User: The target is the KEOPS complex subunit Cgi121 from unclassified Euryarchaeota: MEDQAAVKSHHIKAWRISIRKGEARRVMSEVVAKAAEDGAQVLVLRSDMVFGLDHLRAAYCHARDAIEGGRGASNSISMETLLYASGERQLGAAIKKMTVDDSTQEMVVAWLGESGLEPALGWTALSDSDPGPDVESLKKFGISEQELRTVAPGREAELILEKVAAVDVLKK
The starting binder is a nanobody: EVQLVESGGGQVETGGSLRLSCQASGSVSEIFEMAWFRQRPGKEREFVATIALEFGIPTYGSSVKGRFTISRDNAKSTVYLQMNSLKPEDTAVYYCYAKTDYSESWGQGTQVTVSS

The predicted pose of the binder on its target:
């Protein structure tokens, strides 16, 4: 049974998309409309708030478990995944932190669970071999300088996974 | 504080269609999710459909997927439930639901009755 949970989390596919300033909300709306049309679940996030596929996988697994256990803050897997991905206690804060705005010039589209979404030309798939997160983005996410000092260089993404896991304690 | 008003319930034949509406008022800018639940005779309230207002992506209960469609009108803070191919098992009181970080709000419910 651990393998089935891990297998489900390995189905997360995500892409980076370059966006002209002022267009991010329109592009997000188009992606969401396509996903709804196809019966799929997606998440659209600011690129600088996504710290690798493991970030998204962990958020999805926690969200799925919360919903299946009747503990979800939301009835939507997309919104619950957003909450965990943000490391925030409340969905209002999670939305503000993680979603695109008029200044966004790069976003991530994540396919949650089984999906038929076909990436458009120019979308760049996220890979497990991608370089680690930059420190500026980690600080913007809410990782303190004190926390950064607790991990070896190159291991900063582990702090993100800790924030994701901590949402279970914060939700209430 | 959020108030919810449902409408559109009624009686319909098996195979027929109905469209429910739910208009939210009050602190509507704080709502991140609106949903429909139902309570069938002798059963506990069960999830029907939800729409996350930031993303607009619907999620459906397995018994209604493919037959029901949830949608919204952002300008009016209104969500709809289009119910097609109705069956007697769909007979229930349907409740609108809205969630903020601080509260859950329920409508008064609207009766849907599907006759054979």
């Amino acid at each position: 049974m651990e393998d089935q949970a891990a297998v489900k989390s390995h189905h997360i596919k995500a892409w980076r998309i370059s966006i002209r300033k002022g267009e991010a909300r329109r592009v997000m709306s188009e992606v969401v409309a396509k996903a709804a049309e196809d019966g799929a679940q997606v998440l659209v996030l600011r690129s600088d708030m996504v710290f690798g596929l493991d970030h998204l996988r962990a958020a999805y697994c926690h969200a799925r478990d919360a919903i299946e256990g009747g503990r979800g803050a939301s009835n939507s897997i997309s919104m619950e995944t957003l909450l965990y991905a943000s490391g925030e206690r409340q969905l209002g804060a999670a939305i503000k932190k993680m979603t695109v705005d008029d200044s966004t010039q790069e976003m991530v589209v994540a396919w949650l669970g089984e999906s038929g979404l076909e990436p458009a030309l120019g979308w760049t798939a996220l890979s497990d071999s991608d370089p680690g997160p930059d420190v500026e983005s980690l600080k913007k996410f809410g990782i303190s300088e004190q926390e950064l000092r607790t991990v070896a260089p190159g291991r900063e993404a582990e702090l993100i996974l800790e924030k994701v896991a901590a949402v279970d304690v914060l939700k209430k | 504080e959020v108030q919810l008003v449902e409408s559109g319930g009624g009686q319909v034949e098996t195979g027929g269609s109905l469209r429910l509406s739910c208009q939210a008022s009050g602190s509507v800018s704080e709502i991140f999710e609106m949903a429909w639940f139902r309570q069938r005779p002798g059963k506990e309230r069960e999830f029907v459909a939800t729409i996350a207002l930031e993303f607009g992506i619907p999620t459906y209960g397995s018994s209604v997927k493919g037959r029901f469609t949830i949608s919204r009108d952002n300008a009016k803070s209104t969500v709809y439930l289009q119910m097609n191919s109705l069956k007697p098992e769909d007979t229930a009181v349907y409740y609108c639901y809205a969630k903020t970080d601080y509260s859950e709000s329920w409508g008064q419910g609207t009766q849907v009755t599907v006759s054979s």
Where does it sit?

Expert: It covers a hydrophobic patch including the target's helical Val32, Met79, Leu82 and Leu91, bordered by a polar loop at Ala73 to Ser76 and a strand carrying Gln41. Every structure and binding verdict here comes from computation, not measurement. Numbering is sequential along each chain, without an antibody scheme. Mutations are always in the binder, and the baseline is the best design so far.

User: What is the expected effect of E33H on binding?

Expert: It is expected to diminish binding greatly. Glu33 in CDR1 hydrogen-bonds to the target's Ser74 and Asn75, including the Asn75 backbone. The mutant has no reliable placement, probably because a histidine ring cannot reproduce the carboxylate's bonds.

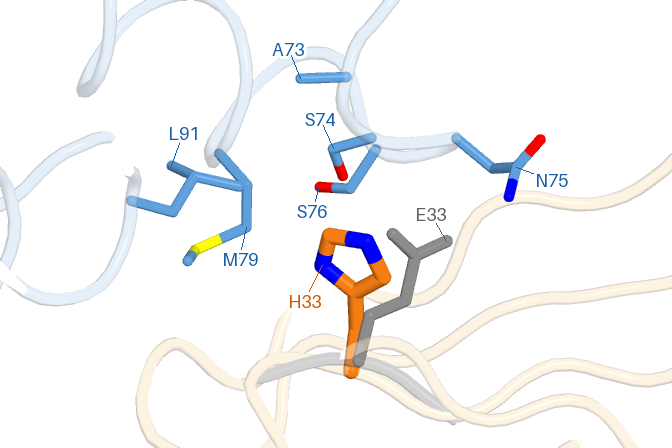
E33H overlaid on the baseline pose near Ser74 and Asn75, with the old side chain gray, the new one orange and target residues blue. In every panel, a dashed line is a polar contact in that particular model; the text follows the consensus of the predictions, so the two can differ.

User: Would E33P, G56I and K99D together be a gain or a loss?

Expert: A large predicted loss, with no dependable pose. Proline removes Glu33's bonding group, and aspartate reverses the charge of CDR3's Lys99, which bonds to the target's Ala73 backbone. Isoleucine adds bulk where CDR2's Gly56 grazes the target's Val32. Any could be responsible.

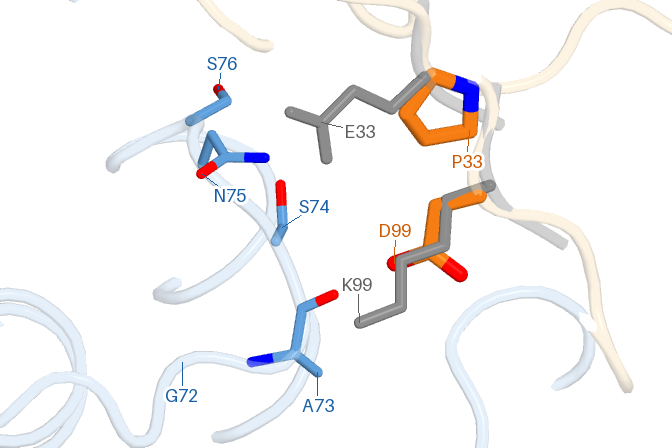
E33P and K99D overlaid on the baseline pose beside target residues Gly72 to Ser76.

User: Would A52V, P58D and Y102L help or hurt?

Expert: They are predicted to hurt badly. In the baseline, Ala52 rests against the target's Met79, Pro58 meets Ala36 and bonds through its backbone to Gln41, and Tyr102 lies against Gln90. The mutant's placement is uncertain, and no single mutation can be blamed.

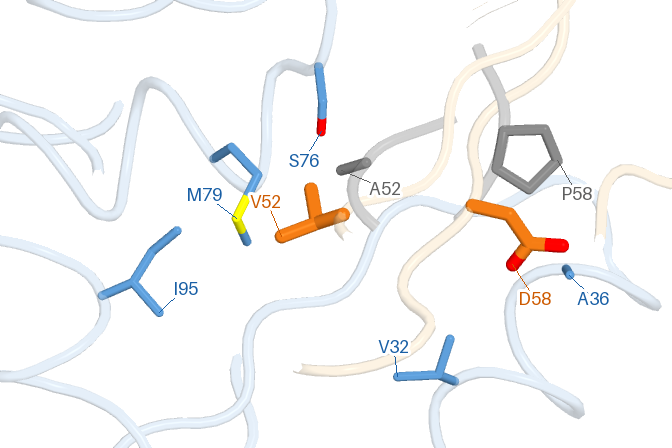
A52V and P58D with the target's Ala36, Ser76 and Met79.

User: Is T100G favourable or unfavourable?

Expert: Favourable in the prediction, so it enters the baseline. Neither threonine nor glycine at this CDR3 position keeps a lasting contact with the target, so contacts don't explain the gain. Glycine might let the loop settle more easily.

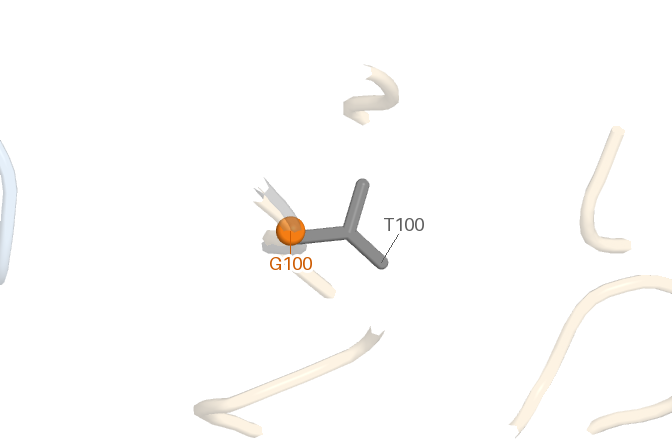
T100G, with no target residue near enough to draw.

User: Does combining F55L and P58G compromise binding relative to the baseline?

Expert: No, it's a predicted improvement, and both are kept. Phe55 in CDR2 touches the target's Met28, Met79, Leu82, Ile95 and Thr99, while the smaller, still hydrophobic leucine meets Met28, Val32 and Val44. Gly58 gives up proline's contact with Ala36 but retains the backbone bond to Gln41. The loop may fit better, though the credit cannot be divided.

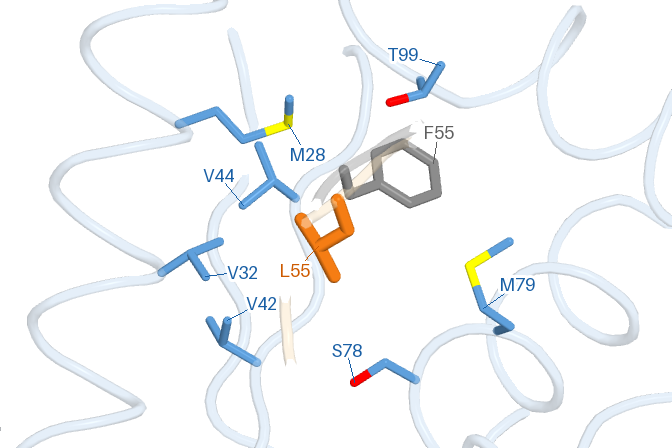
F55L among the target's Met28, Val32, Val44 and Met79.

User: What should I expect from I57T with Y102D?

Expert: Essentially no effect on predicted binding, so the baseline stands. Thr57 keeps isoleucine's contact with the target's Val32, reaches Val42 and hydrogen-bonds to Ser78. Asp102, however, loses tyrosine's hydrogen bond and most of its packing with Gln90. The binder's Phe32 gains contacts while Leu55 loses its own, so the effects may cancel.

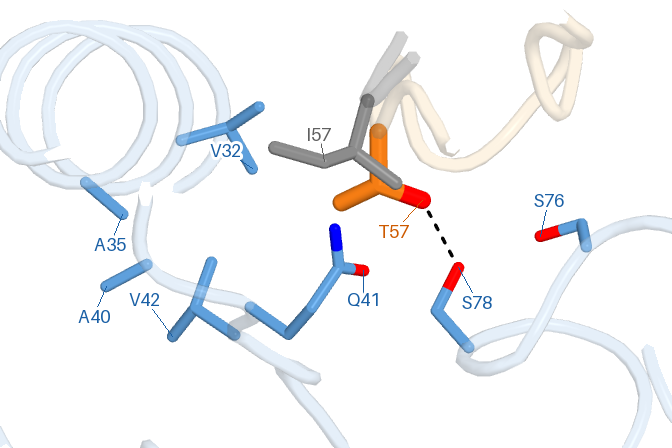
I57T beside the target's Val32, Val42 and Ser78.

User: Is V28T a gain or a loss?

Expert: Neither one, as modelled, and it is not adopted here. This CDR1 position makes no persistent target contact with either of these similarly shaped side chains.

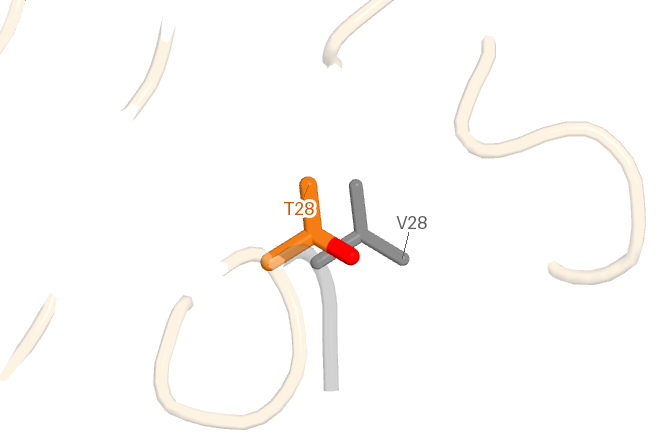
V28T, with no target residue within drawing range.

User: Does D101Y help or hurt the interaction?

Expert: It is expected to hurt greatly. Asp101 in CDR3 sits against the target's Gln90 and Leu91 and hydrogen-bonds to the backbone of Leu91 and Gly92. A small carboxylate suits backbone NH groups at a helix's start. Tyrosine probably cannot fill that role, and no convincing pose emerges.

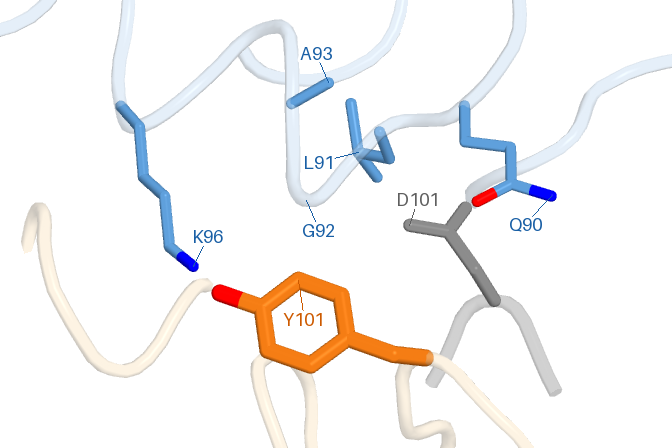
D101Y near the target's Gln90, Leu91 and Gly92.

User: Is K99R favourable for binding?

Expert: No, it is predicted to be unfavourable. Arginine keeps lysine's bond to the target's Ala73 backbone and adds packing there. Elsewhere, the binder's Phe32 gains the target's Ile95 while Leu55 loses Val44. These small shifts don't clearly explain the decline.

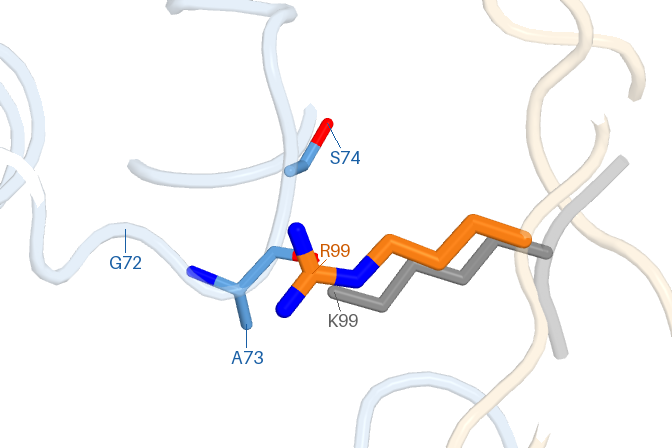
K99R beside the target's Gly72, Ala73 and Ser74.

User: Does K99R together with D101S compromise binding?

Expert: Yes, severely in the prediction, leaving no trustworthy pose. K99R alone does less damage, so D101S probably adds to it. Serine is shorter and uncharged, and may be unable to hold the target's Leu91 and Gly92 backbone as aspartate does.

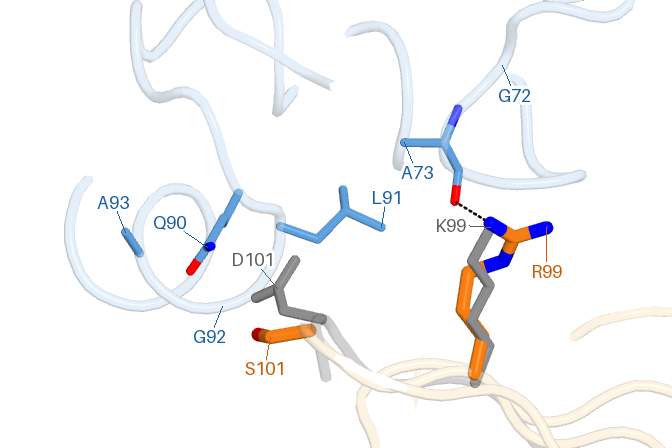
D101S and K99R with the target's Ala73, Leu91 and Gly92.

User: What effect are F32R and G56N expected to have?

Expert: Much weaker predicted binding. The binder's Phe32 lies against the target's Leu91, whereas arginine finds no stable partner. The binder shifts, Asn56 makes a backbone hydrogen bond with the target's Arg26 instead of grazing Val32, and Leu55 loses its packing. A charge may suit the Leu91 surface poorly, but both mutations could contribute.

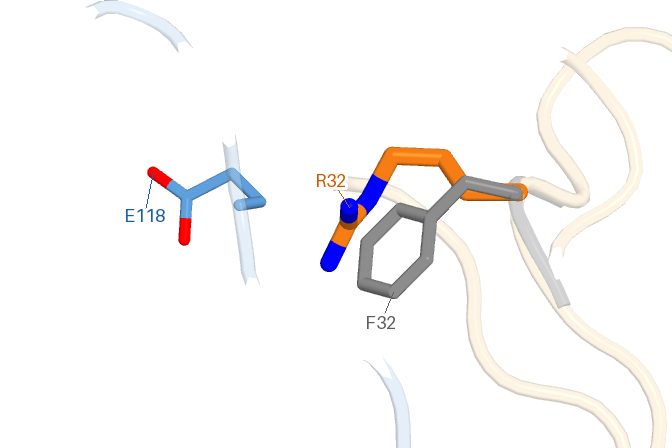
F32R near the target's Glu118, with the old binder overlaid on the new pose.

User: Would E33Q be a gain or a loss?

Expert: A large computed loss, with no reliable placement. Glutamine has nearly glutamate's shape, but swaps a charged pair of acceptor oxygens for a neutral amide. The bonds to the target's Ser74 and Asn75 therefore seem to need the carboxylate.

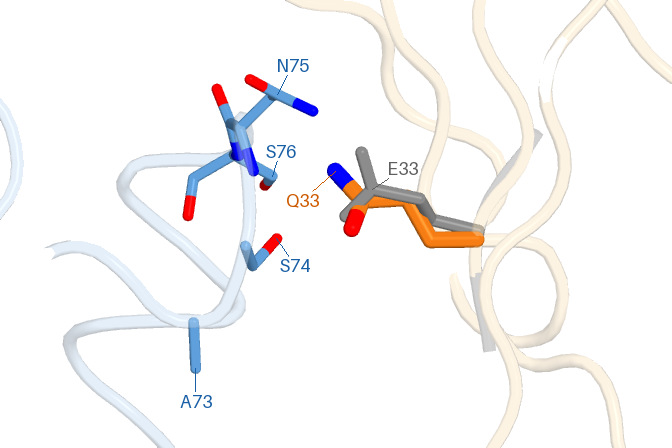
E33Q overlaid on the baseline pose beside the target's Ser74 and Asn75.

User: Would V28T, F32L and I57T together help or hurt?

Expert: They are predicted to help, and all three join the baseline. Thr28 stays out of contact. Leu32 keeps phenylalanine's contact with the target's Leu91 and adds Gly92. Thr57 again touches Val32 and Val42 and bonds to Ser78, while Leu55 moves from Met28, Val32 and Val44 toward Ser78 and Met79. V28T is neutral alone, which points to the other two without separating them.

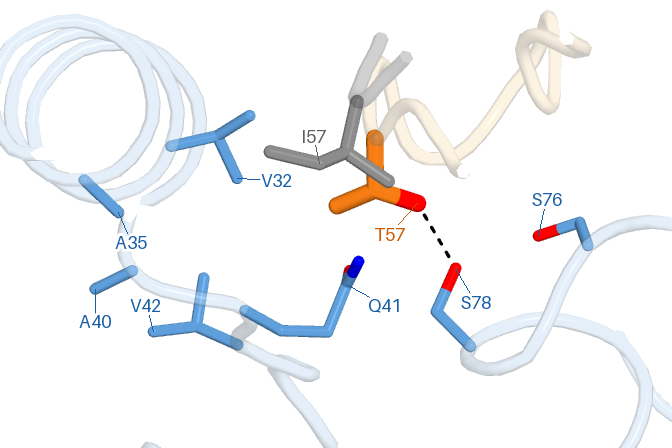
I57T with the target's Val32, Val42 and Ser78.

User: Is the pair L32F and L55T favourable or unfavourable?

Expert: Strongly unfavourable in the model, with no credible pose. The binder's Leu32 contacts the target's Leu91 and Gly92, and Leu55 contacts Ser78, Met79 and Leu82. Earlier baselines tolerate Phe32, so suspicion falls on the short, polar Thr55 in a hydrophobic patch, though it is never tried alone.

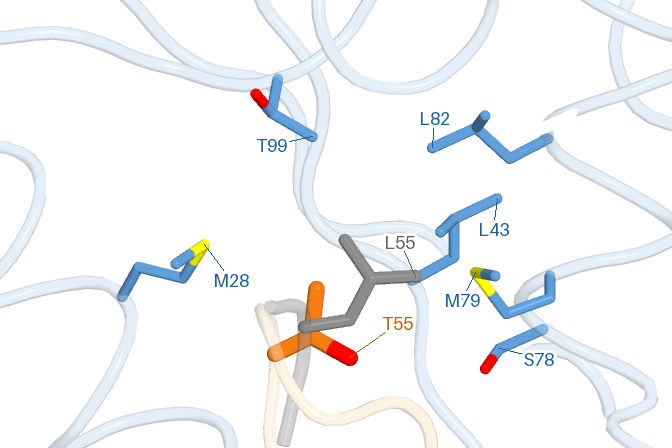
L55T overlaid on the baseline pose near the target's Ser78, Met79 and Leu82.

User: Does G56S compromise binding relative to the baseline?

Expert: Yes, predicted binding falls. Serine only brushes the target's Ser29 and Val32, and the neighbouring Thr57 loses its hydrogen bond to Ser78. Glycine may permit a backbone shape that positions that threonine.

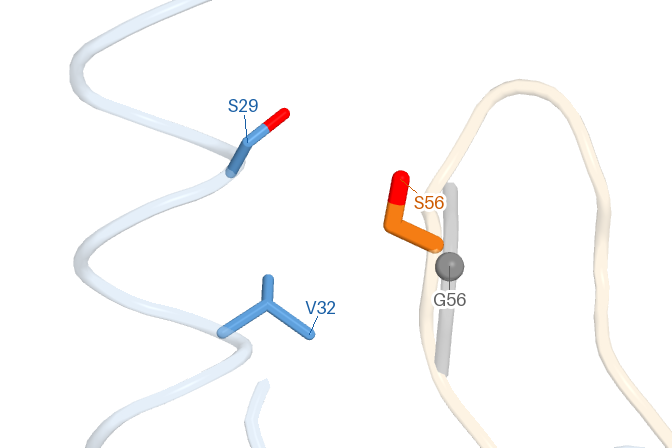
G56S beside the target's Ser29 and Val32.

User: What is the expected effect of E33D with Y102S?

Expert: They are expected to diminish binding sharply, and the pose becomes uncertain. Aspartate keeps Glu33's charge but may fall short of the target's Ser74 and Asn75. Serine removes the Tyr102 ring that lies against Gln90. Their shares cannot be separated.

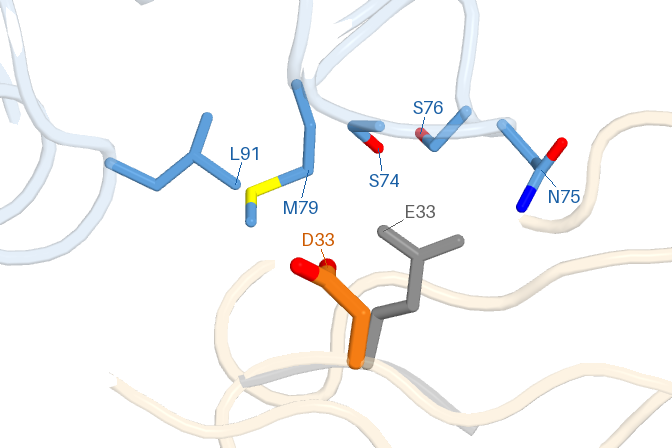
E33D overlaid on the baseline pose near the target's Ser74 and Asn75.

User: Are G56N and Y102D a gain or a loss?

Expert: A predicted loss. Asn56 skims the target's Ser29 and Val32, and Thr57 again loses its Ser78 bond, although the binder's Thr59 gains one to Gln41. Asp102 only grazes the target's Gln90 and Lys172, giving up tyrosine's hydrogen bond. Either mutation could matter.

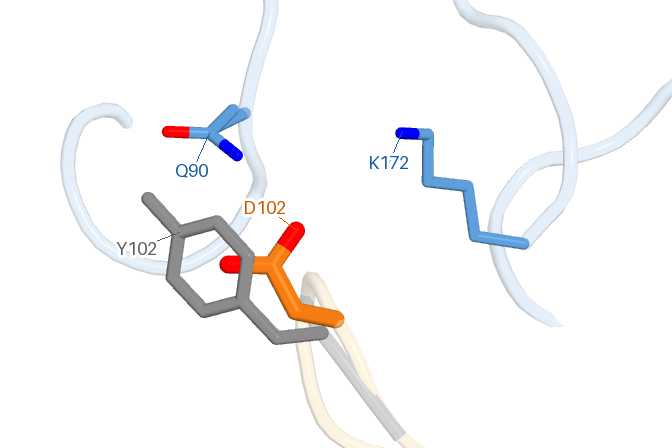
Y102D with the target's Gln90 and Lys172.

User: Would A52D help or hurt?

Expert: It is predicted to hurt greatly, with no dependable placement. Ala52 in CDR2 sits against the target's Met79, where aspartate would probably bury a charge in a tight, nonpolar space.

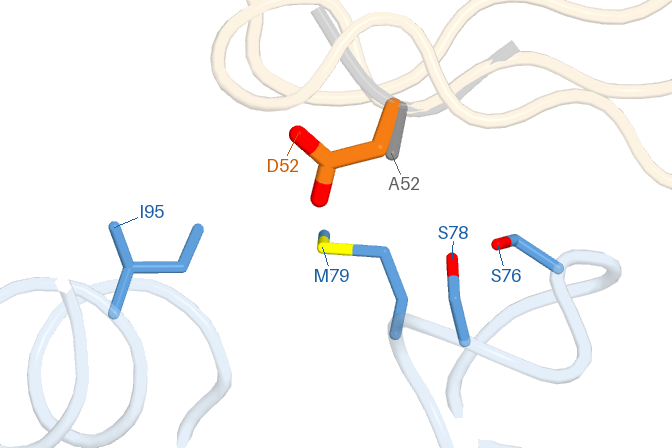
A52D overlaid on the baseline pose near the target's Ser78, Met79 and Ile95.

User: Which design is best overall?

Expert: The one carrying V28T, F32L, F55L, I57T, P58G and T100G. Its interface is modelled with confidence, and it is predicted to bind far better than the start.
Its sequence is: EVQLVESGGGQVETGGSLRLSCQASGSTSEILEMAWFRQRPGKEREFVATIALELGTGTYGSSVKGRFTISRDNAKSTVYLQMNSLKPEDTAVYYCYAKGDYSESWGQGTQVTVSS

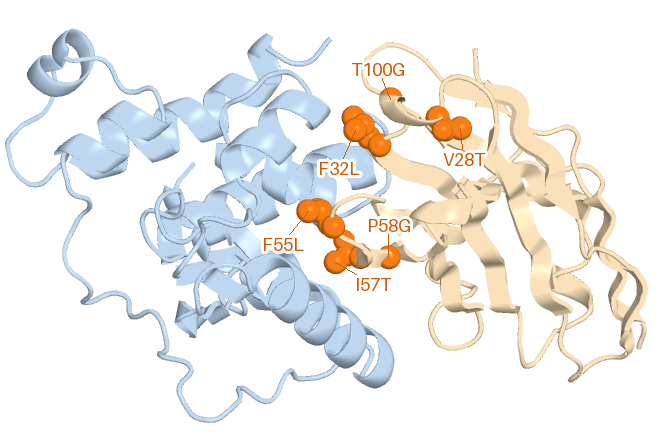
The final complex, with the target pale blue, the binder pale orange and side chains changed from the start as orange spheres.

User: What does this target want from a binder?

Expert: The predictions favour two acidic anchors: Glu33 against the target's Ser74 and Asn75, and Asp101 against the Leu91 and Gly92 backbone. They also favour nonpolar side chains on the hydrophobic patch, with Leu32 on Leu91, a small Ala52 on Met79, and Leu55 on Met79 and Leu82.

Around these, Thr57 offers both packing and a hydroxyl for the target's Ser78, Gly58 bonds through its backbone to Gln41, and Tyr102 meets Gln90. Glycine is preferred at binder positions 56 and 100, and lysine over arginine at 99.

The models argue against replacing either anchor, even with a close relative, putting a charge at 52, or adding a side chain at 56. Less certainly, since those mutations never come alone, they discourage a charge at 32 and a short polar residue at 55.